# Redesigning a three-helix minibinder against a MerR family regulator

The target is a MerR family transcriptional regulator from *Streptomyces liangshanensis*, possibly one domain of it.

Target sequence: MADLARAAGITVRTVRFYRERGLIAPPRRDGRIAWYDDGHLARLRTIAALLERGHTLNGIADLAAAFEAARTPDGFASALGLDEPTEETPVRLSPEELADHFEGEVTPENLAAALDLGYLAVDGNDIVHISRRLLDASSALVREGVPLAAVLAAAIEVRAHADALADLFVTTLRTHTANPDPDPTTLRPLAQTVVAAELSMALDRKLRPPPSSP

Starting minibinder, 66 residues: MTPQEQALAEAERILARYEDPDDARPDLERLVLDFAERFGPELEQTFANIAIAAQYMARVEYRKRQ

Every structure and every effect on binding described here was computed, not measured.

## 1. R25K/Y56F

This mutant changed two binder residues of the starting design, which served as the first reference. R25, on helix 2, packed on the target's F67, formed a salt bridge with E68 and hydrogen-bonded to the backbone of A64. Y56, on helix 3, packed on L111, V122, N125 and I127. Lysine keeps the positive charge at 25, and phenylalanine keeps the ring at 56 but drops the hydroxyl.

The pair was computed to be unfavorable, so the reference stayed as it was. The model gave no dependable placement for either new side chain. Losing the tyrosine's polar group may have hurt, but the two replacements cannot be separated here.

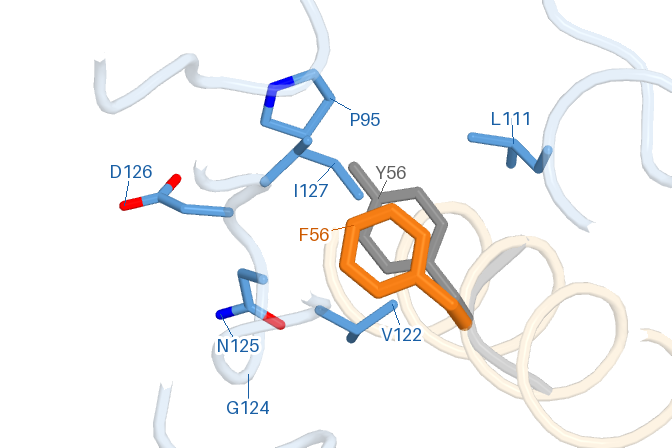
Y56F laid onto the earlier design's pose, with the old side chain in gray, the new one in orange and target residues including L111, V122, N125 and I127 in blue. These views use one predicted model apiece and draw its polar contacts as dashes; the text counts only contacts that most of the models share.

## 2. Y56M

Here Y56 alone was replaced, in the same reference. Methionine is flexible and greasy, with neither an aromatic ring nor a hydroxyl to set against the target's L111, V122, N125 and I127.

This replacement, too, was computed to be unfavorable, and it was not kept. Its new contacts could not be read with confidence. A plausible reason is that methionine gives up both the flat ring and the polar group in a patch that mixes hydrophobic residues with N125.

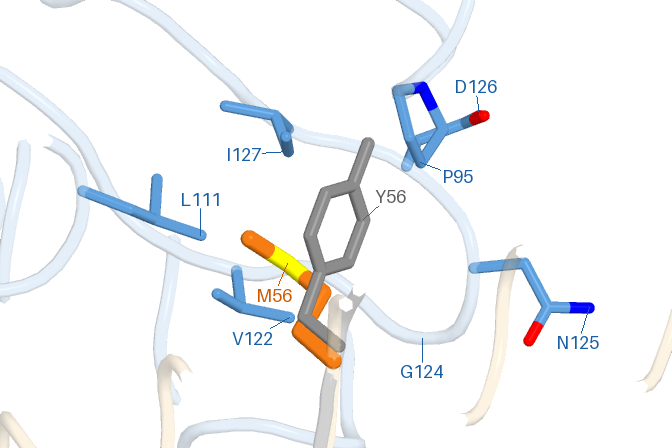
Y56M beside the target's L111, V122, N125 and I127.

## 3. N49Y

N49 sits on the binder's helix 3, where it packed on the target's L115 and hydrogen-bonded to D116. Tyrosine can also hydrogen-bond, but it is much larger.

Binding was computed to be unfavorable with tyrosine in place, and the reference again carried over unchanged. The modelled position of Y49 was too uncertain to list contacts. Its bulk may not fit where the compact asparagine did.

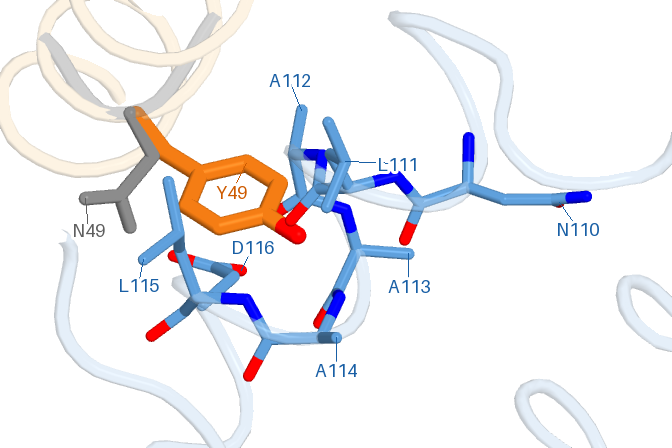
N49Y laid onto the earlier design's pose, near the target's L115 and D116.

## 4. Y56F

This mutant made the tyrosine-to-phenylalanine replacement at binder position 56 by itself, leaving R25 intact. The change removes one hydroxyl and keeps the ring that faced L111, V122, N125 and I127 on the target.

On its own, the replacement was computed to be unfavorable, so tyrosine stayed. No trustworthy set of contacts emerged for F56. Because the ring was retained, the missing hydroxyl is the likeliest cause, although the reference's contacts at this residue were all packing.

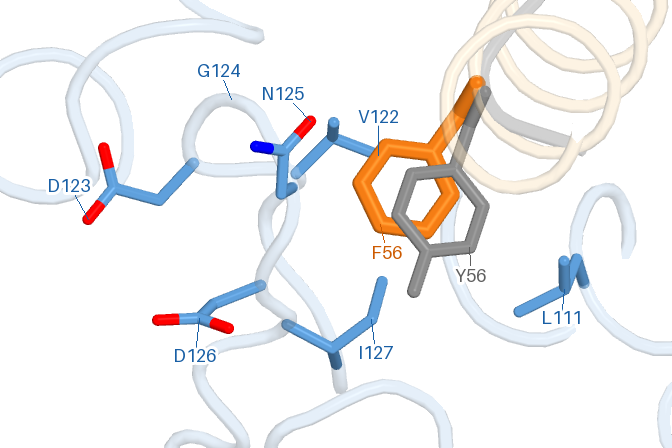
Y56F as a single replacement, laid onto the earlier design's pose, near the target's L111, V122, N125 and I127.

## 5. R25N/N49L

Two polar binder residues changed together. R25 on helix 2 had its salt bridge with the target's E68, its packing on F67 and its hydrogen bond to the backbone of A64. N49 on helix 3 had its hydrogen bond to D116 and its packing on L115. Asparagine is shorter and uncharged, and leucine cannot hydrogen-bond through its side chain.

The combination was computed to be unfavorable and was dropped. Neither new residue could be placed reliably. Lost charge at 25 and lost polarity at 49 are both reasonable suspects, and this mutant cannot say which mattered more.

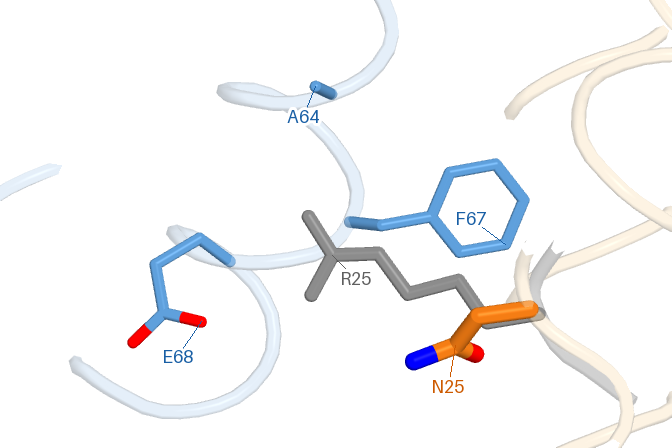
R25N laid onto the earlier design's pose, near the target's A64, F67 and E68.

## 6. P26D

P26, on the binder's helix 2, had no steady contact with the target. Aspartate put a negative charge there.

The replacement was computed to be favorable, and the P26D mutant became the new reference. D26 packed on the target's R43 and formed a salt bridge with it, while I52 elsewhere on the binder lost its packing on L115. The gain probably comes from pairing opposite charges where the proline had offered nothing.

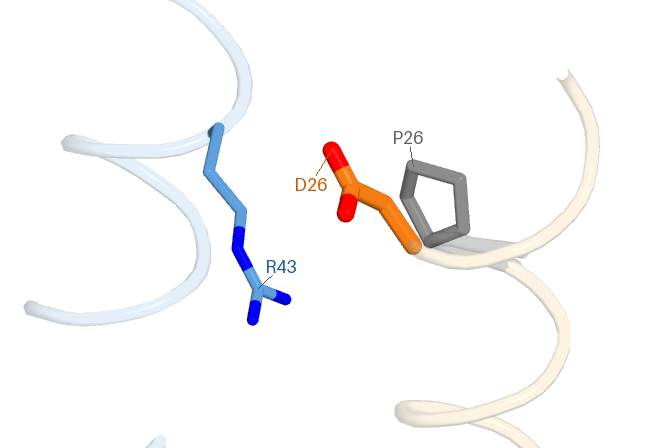
P26D beside the target's R43.

## 7. E29I/N49L

E29 lies on helix 2 of the binder, where it formed a salt bridge with the target's R43 and packed on L63, A64 and F67. N49 packed on L115 and D116 and hydrogen-bonded to D116. Both became purely hydrophobic.

The double replacement was computed to be strongly unfavorable, and the P26D mutant remained the reference. The contacts of I29 and L49 could not be resolved. Isoleucine cannot answer the charge of R43, nor can leucine replace the hydrogen bond to D116, but the damage cannot be divided between them.

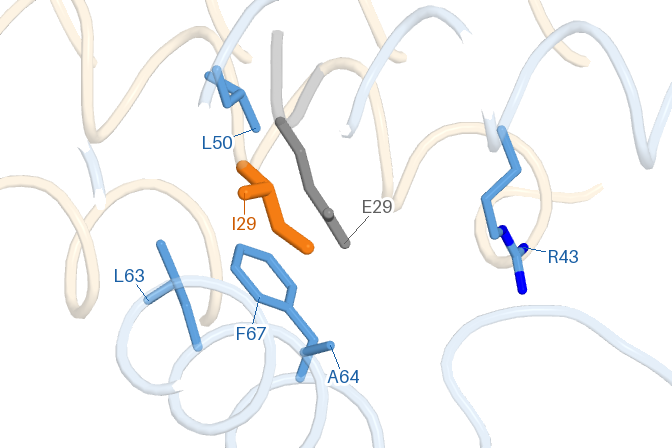
E29I near the target's R43, L63, A64 and F67.

## 8. E29M/R59W

E29 was replaced again, this time by methionine, with its salt bridge to the target's R43 and its packing on L63, A64 and F67 at stake. R59, on helix 3, hydrogen-bonded to the backbone of the target's G124, and tryptophan took its place.

The result was computed to be strongly unfavorable, and neither replacement was carried forward. The model did not settle on a clear position for M29 or W59. Both replacements remove a charge, and the loss of E29's pairing with R43 may be a large part of the cost, though R59W could also contribute.

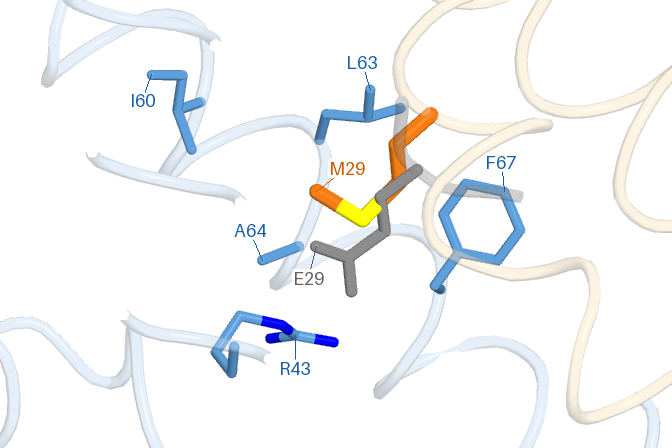
E29M near the target's R43, L63, A64 and F67.

## 9. A51V

A51 is a small residue on helix 3 of the binder that packed on the target's F67. Valine is slightly larger and equally nonpolar.

Even this modest change was computed to be unfavorable, so alanine was retained. No firm contacts could be assigned to V51. The added bulk may crowd F67, but the contacts do not establish that.

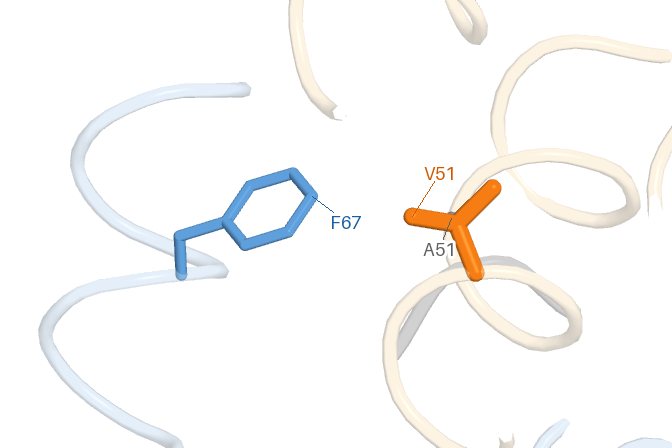
A51V beside the target's F67.

## 10. Y56W/M57L

These neighbors sit on the binder's helix 3. Y56 packed on the target's L111, V122, N125 and I127 and, in the current reference, also hydrogen-bonded to the backbone of N125. M57 packed on T107 and P108. Tryptophan brought a larger aromatic surface that still carries a polar N–H, and leucine swapped one hydrophobic side chain for another.

Together they were computed to be strongly favorable, and this mutant became the reference. W56 kept its predecessor's contacts, added packing on P95, L98 and D126, and hydrogen-bonded to the backbones of G124 and N125. L57 touched the same two residues as M57 had. R25 lost its contacts with A64 and came close to the like-charged R71. The broader reach of W56 is the likely source of the gain, though M57L was never tested apart from it.

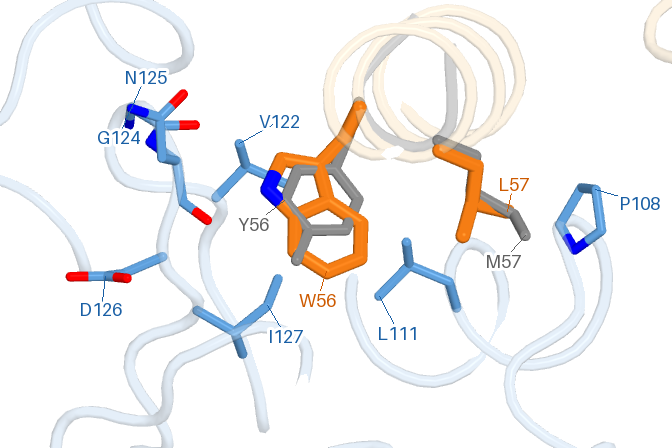
Y56W/M57L near the target's P108, L111, V122, G124, N125 and I127.

## 11. E29T/R59E

Threonine replaced E29, the binder's partner for the target's R43, which also packed on L63, A64 and F67. Glutamate replaced R59, reversing the charge of the side chain that hydrogen-bonded to the backbone of G124.

This pair was computed to be strongly unfavorable, and the reference held. T29 kept only its packing on L63, and E59 made no steady contact. R25 and L28 also lost their packing on F67, while D26, R30 and L33 picked up minor contacts with T46, I60 or L50. Losing the salt bridge to R43 and the hydrogen bond to G124 would fit the result, with the shares unknown.

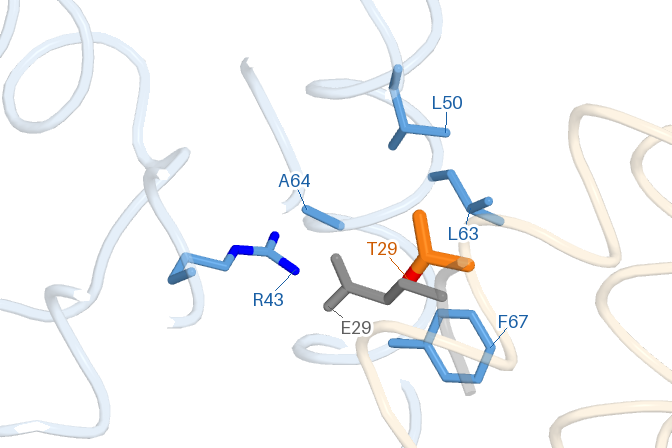
E29T near the target's R43, L63, A64 and F67.

## 12. L8I/L33N

L8, on the binder's helix 1, packed on the target's P108 and E109. L33, on helix 2, packed on L50, H55 and L63. Isoleucine is a close relative of leucine, whereas asparagine is polar.

Binding was computed to be essentially unchanged, so the reference was left alone. I8 kept only E109, and N33 had no steady contact. R25 lost its contacts with F67 and E68, D22 lost its packing on R71, and I52 gained L115. The contacts do not explain why so many losses cost so little.

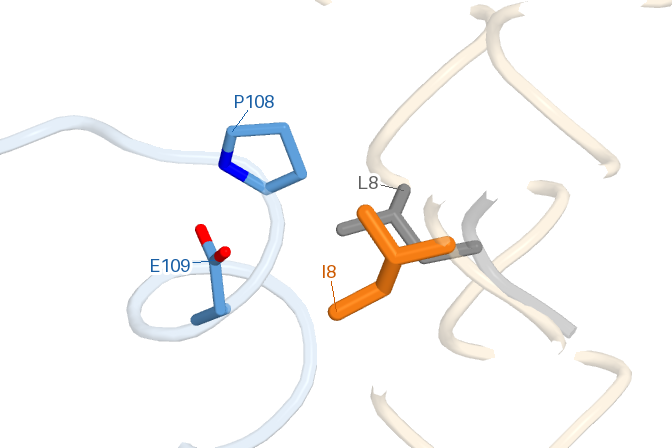
L8I beside the target's P108 and E109.

## 13. D26P

This mutant returned binder position 26 to proline, removing the aspartate that packed on the target's R43 and formed a salt bridge with it.

The reversal was computed to be unfavorable, and D26 stayed. P26 made no steady contact with the target. The simplest reading is that the charge pairing with R43 was lost.

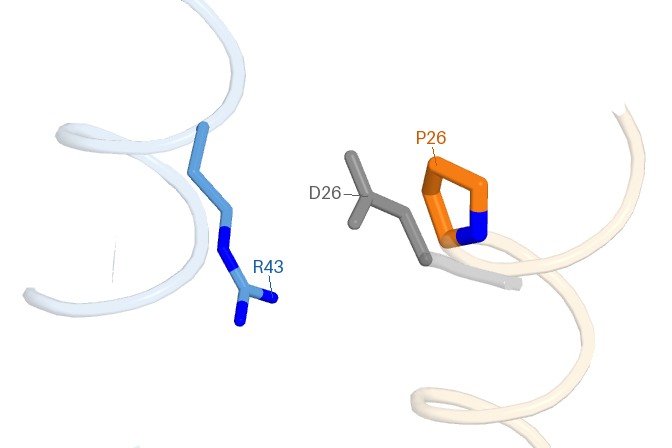
D26P beside the target's R43.

## 14. A51R

Arginine, long and positively charged, replaced A51 on helix 3, the small residue that packed on the target's F67.

The mutant was computed to be neither favorable nor unfavorable to any clear degree, and alanine was kept. The binder shifted on the target, leaving R51 only lightly in contact with L51. I52 gained L115 and A53 gained P108, while R25 lost F67 and E68 and D22 lost R71. Gains and losses may roughly cancel, but with the whole pose moved, this says little about the position itself.

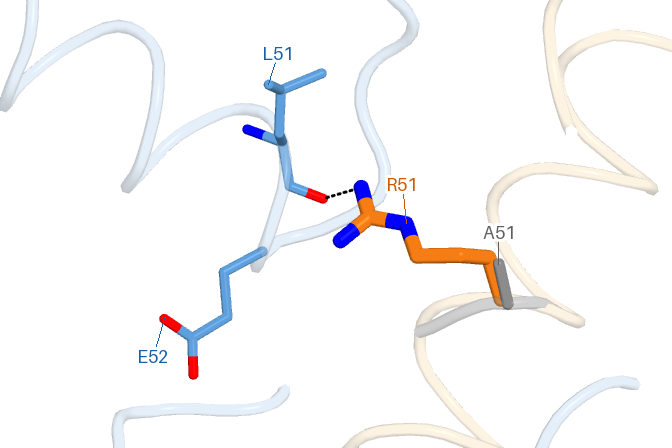
A51R near the target's L51 and E52, with the old binder laid onto the new pose.

## 15. T46S/I50T

Both residues are on the binder's helix 3. T46 only grazed the target's D116, and I50 only grazed A112. Serine is a smaller hydroxyl residue than threonine, and threonine is more polar than isoleucine.

The pair was computed to be favorable, and it became the reference. S46 now hydrogen-bonded to D116, while T50 still made only slight contact with A112. N49 lost its packing on D116. The new hydrogen bond is a reasonable explanation, but neither replacement was tested alone.

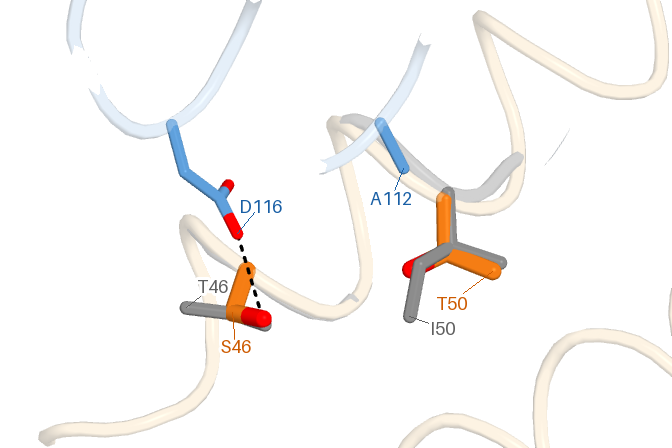
T46S/I50T near the target's A112 and D116.

## 16. L8M/R59I

L8 packed on the target's P108 and E109 from helix 1, and R59 hydrogen-bonded to the backbone of G124 from helix 3. Methionine and isoleucine replaced them.

The mutant was computed to be unfavorable and was set aside. M8 kept both of its predecessor's contacts, but I59 had none that were steady. The binder's E12 came close to the like-charged E109, while D22 formed a salt bridge with R71. Losing the arginine's hydrogen bond is a likely contributor, though L8M may have played a part.

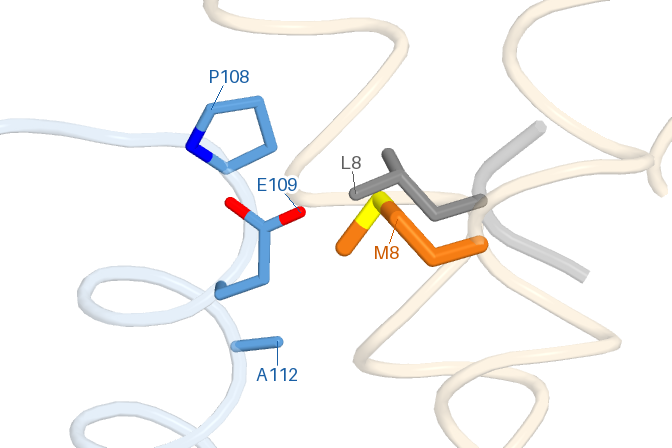
L8M near the target's P108, E109 and A112.

## 17. L8R

Only L8 changed here, from a hydrophobic residue packed on the target's P108 and E109 to a positively charged one.

The replacement was computed to be unfavorable, so the reference kept its leucine. R8 still packed on both residues and even added a salt bridge with E109. The contacts therefore do not explain the loss.

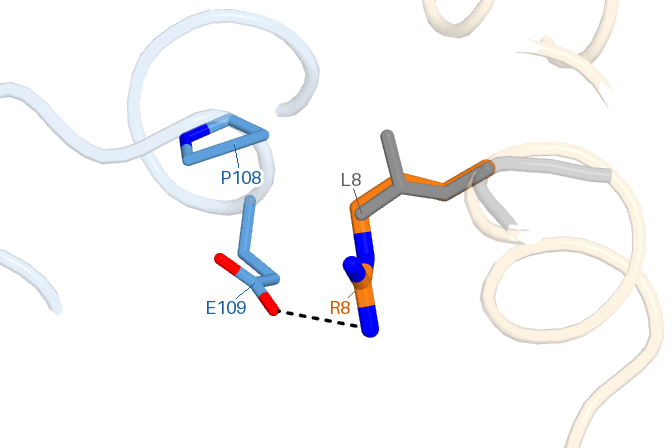
L8R beside the target's P108 and E109.

## The final design

The best design was the T46S/I50T mutant from trial 15. It carries P26D, T46S, I50T, Y56W and M57L, and was computed to be strongly favorable compared with the starting design.

Final sequence: MTPQEQALAEAERILARYEDPDDARDDLERLVLDFAERFGPELEQSFANTAIAAQWLARVEYRKRQ

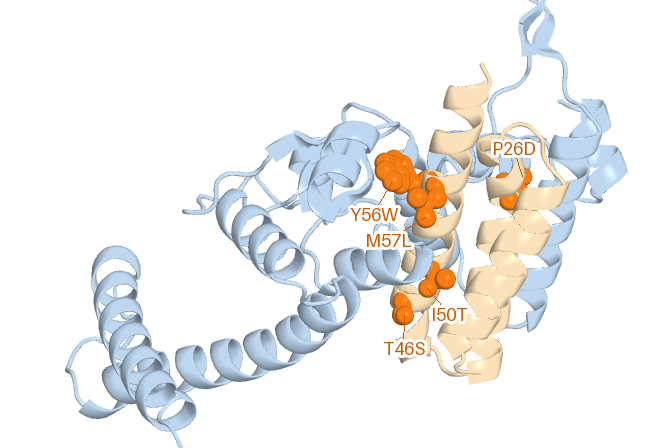
The whole final complex, with the target in pale blue, the binder in pale orange and the side chains that differ from the start as orange spheres.

## What this target wants from a binder

The predictions favor acidic side chains facing the target's R43. Aspartate at binder position 26 helped when introduced and was missed when removed. Glutamate at 29 pairs with the same arginine, and every mutant that lost it fared much worse, although each also carried a second replacement.

Position 56 favors a large aromatic residue that retains a polar group, set against L111, V122, N125 and I127. Phenylalanine and methionine both fell short of tyrosine, while tryptophan came with a large gain, shared with M57L.

Near D116, small polar residues look best. Asparagine at 49 outperformed tyrosine, and leucine there appeared only in losing pairs. Serine at 46 gained a hydrogen bond, in a pair that improved. Arginine at 59 reaches the backbone of G124, and all three mutants without it did worse, always with another change present.

Around F67, alanine at 51 is the safer choice: valine was worse, and arginine shifted the pose without benefit. Leucine at 8 suits P108 and E109 better than arginine does. The evidence at 25 and 33 is less clear, since those residues changed only in pairs.

The predictions therefore advise against uncharged side chains opposite R43, bulk at 49, and loss of polarity at 56. They also warn that an added salt bridge, like the one from R8, does not guarantee a better design.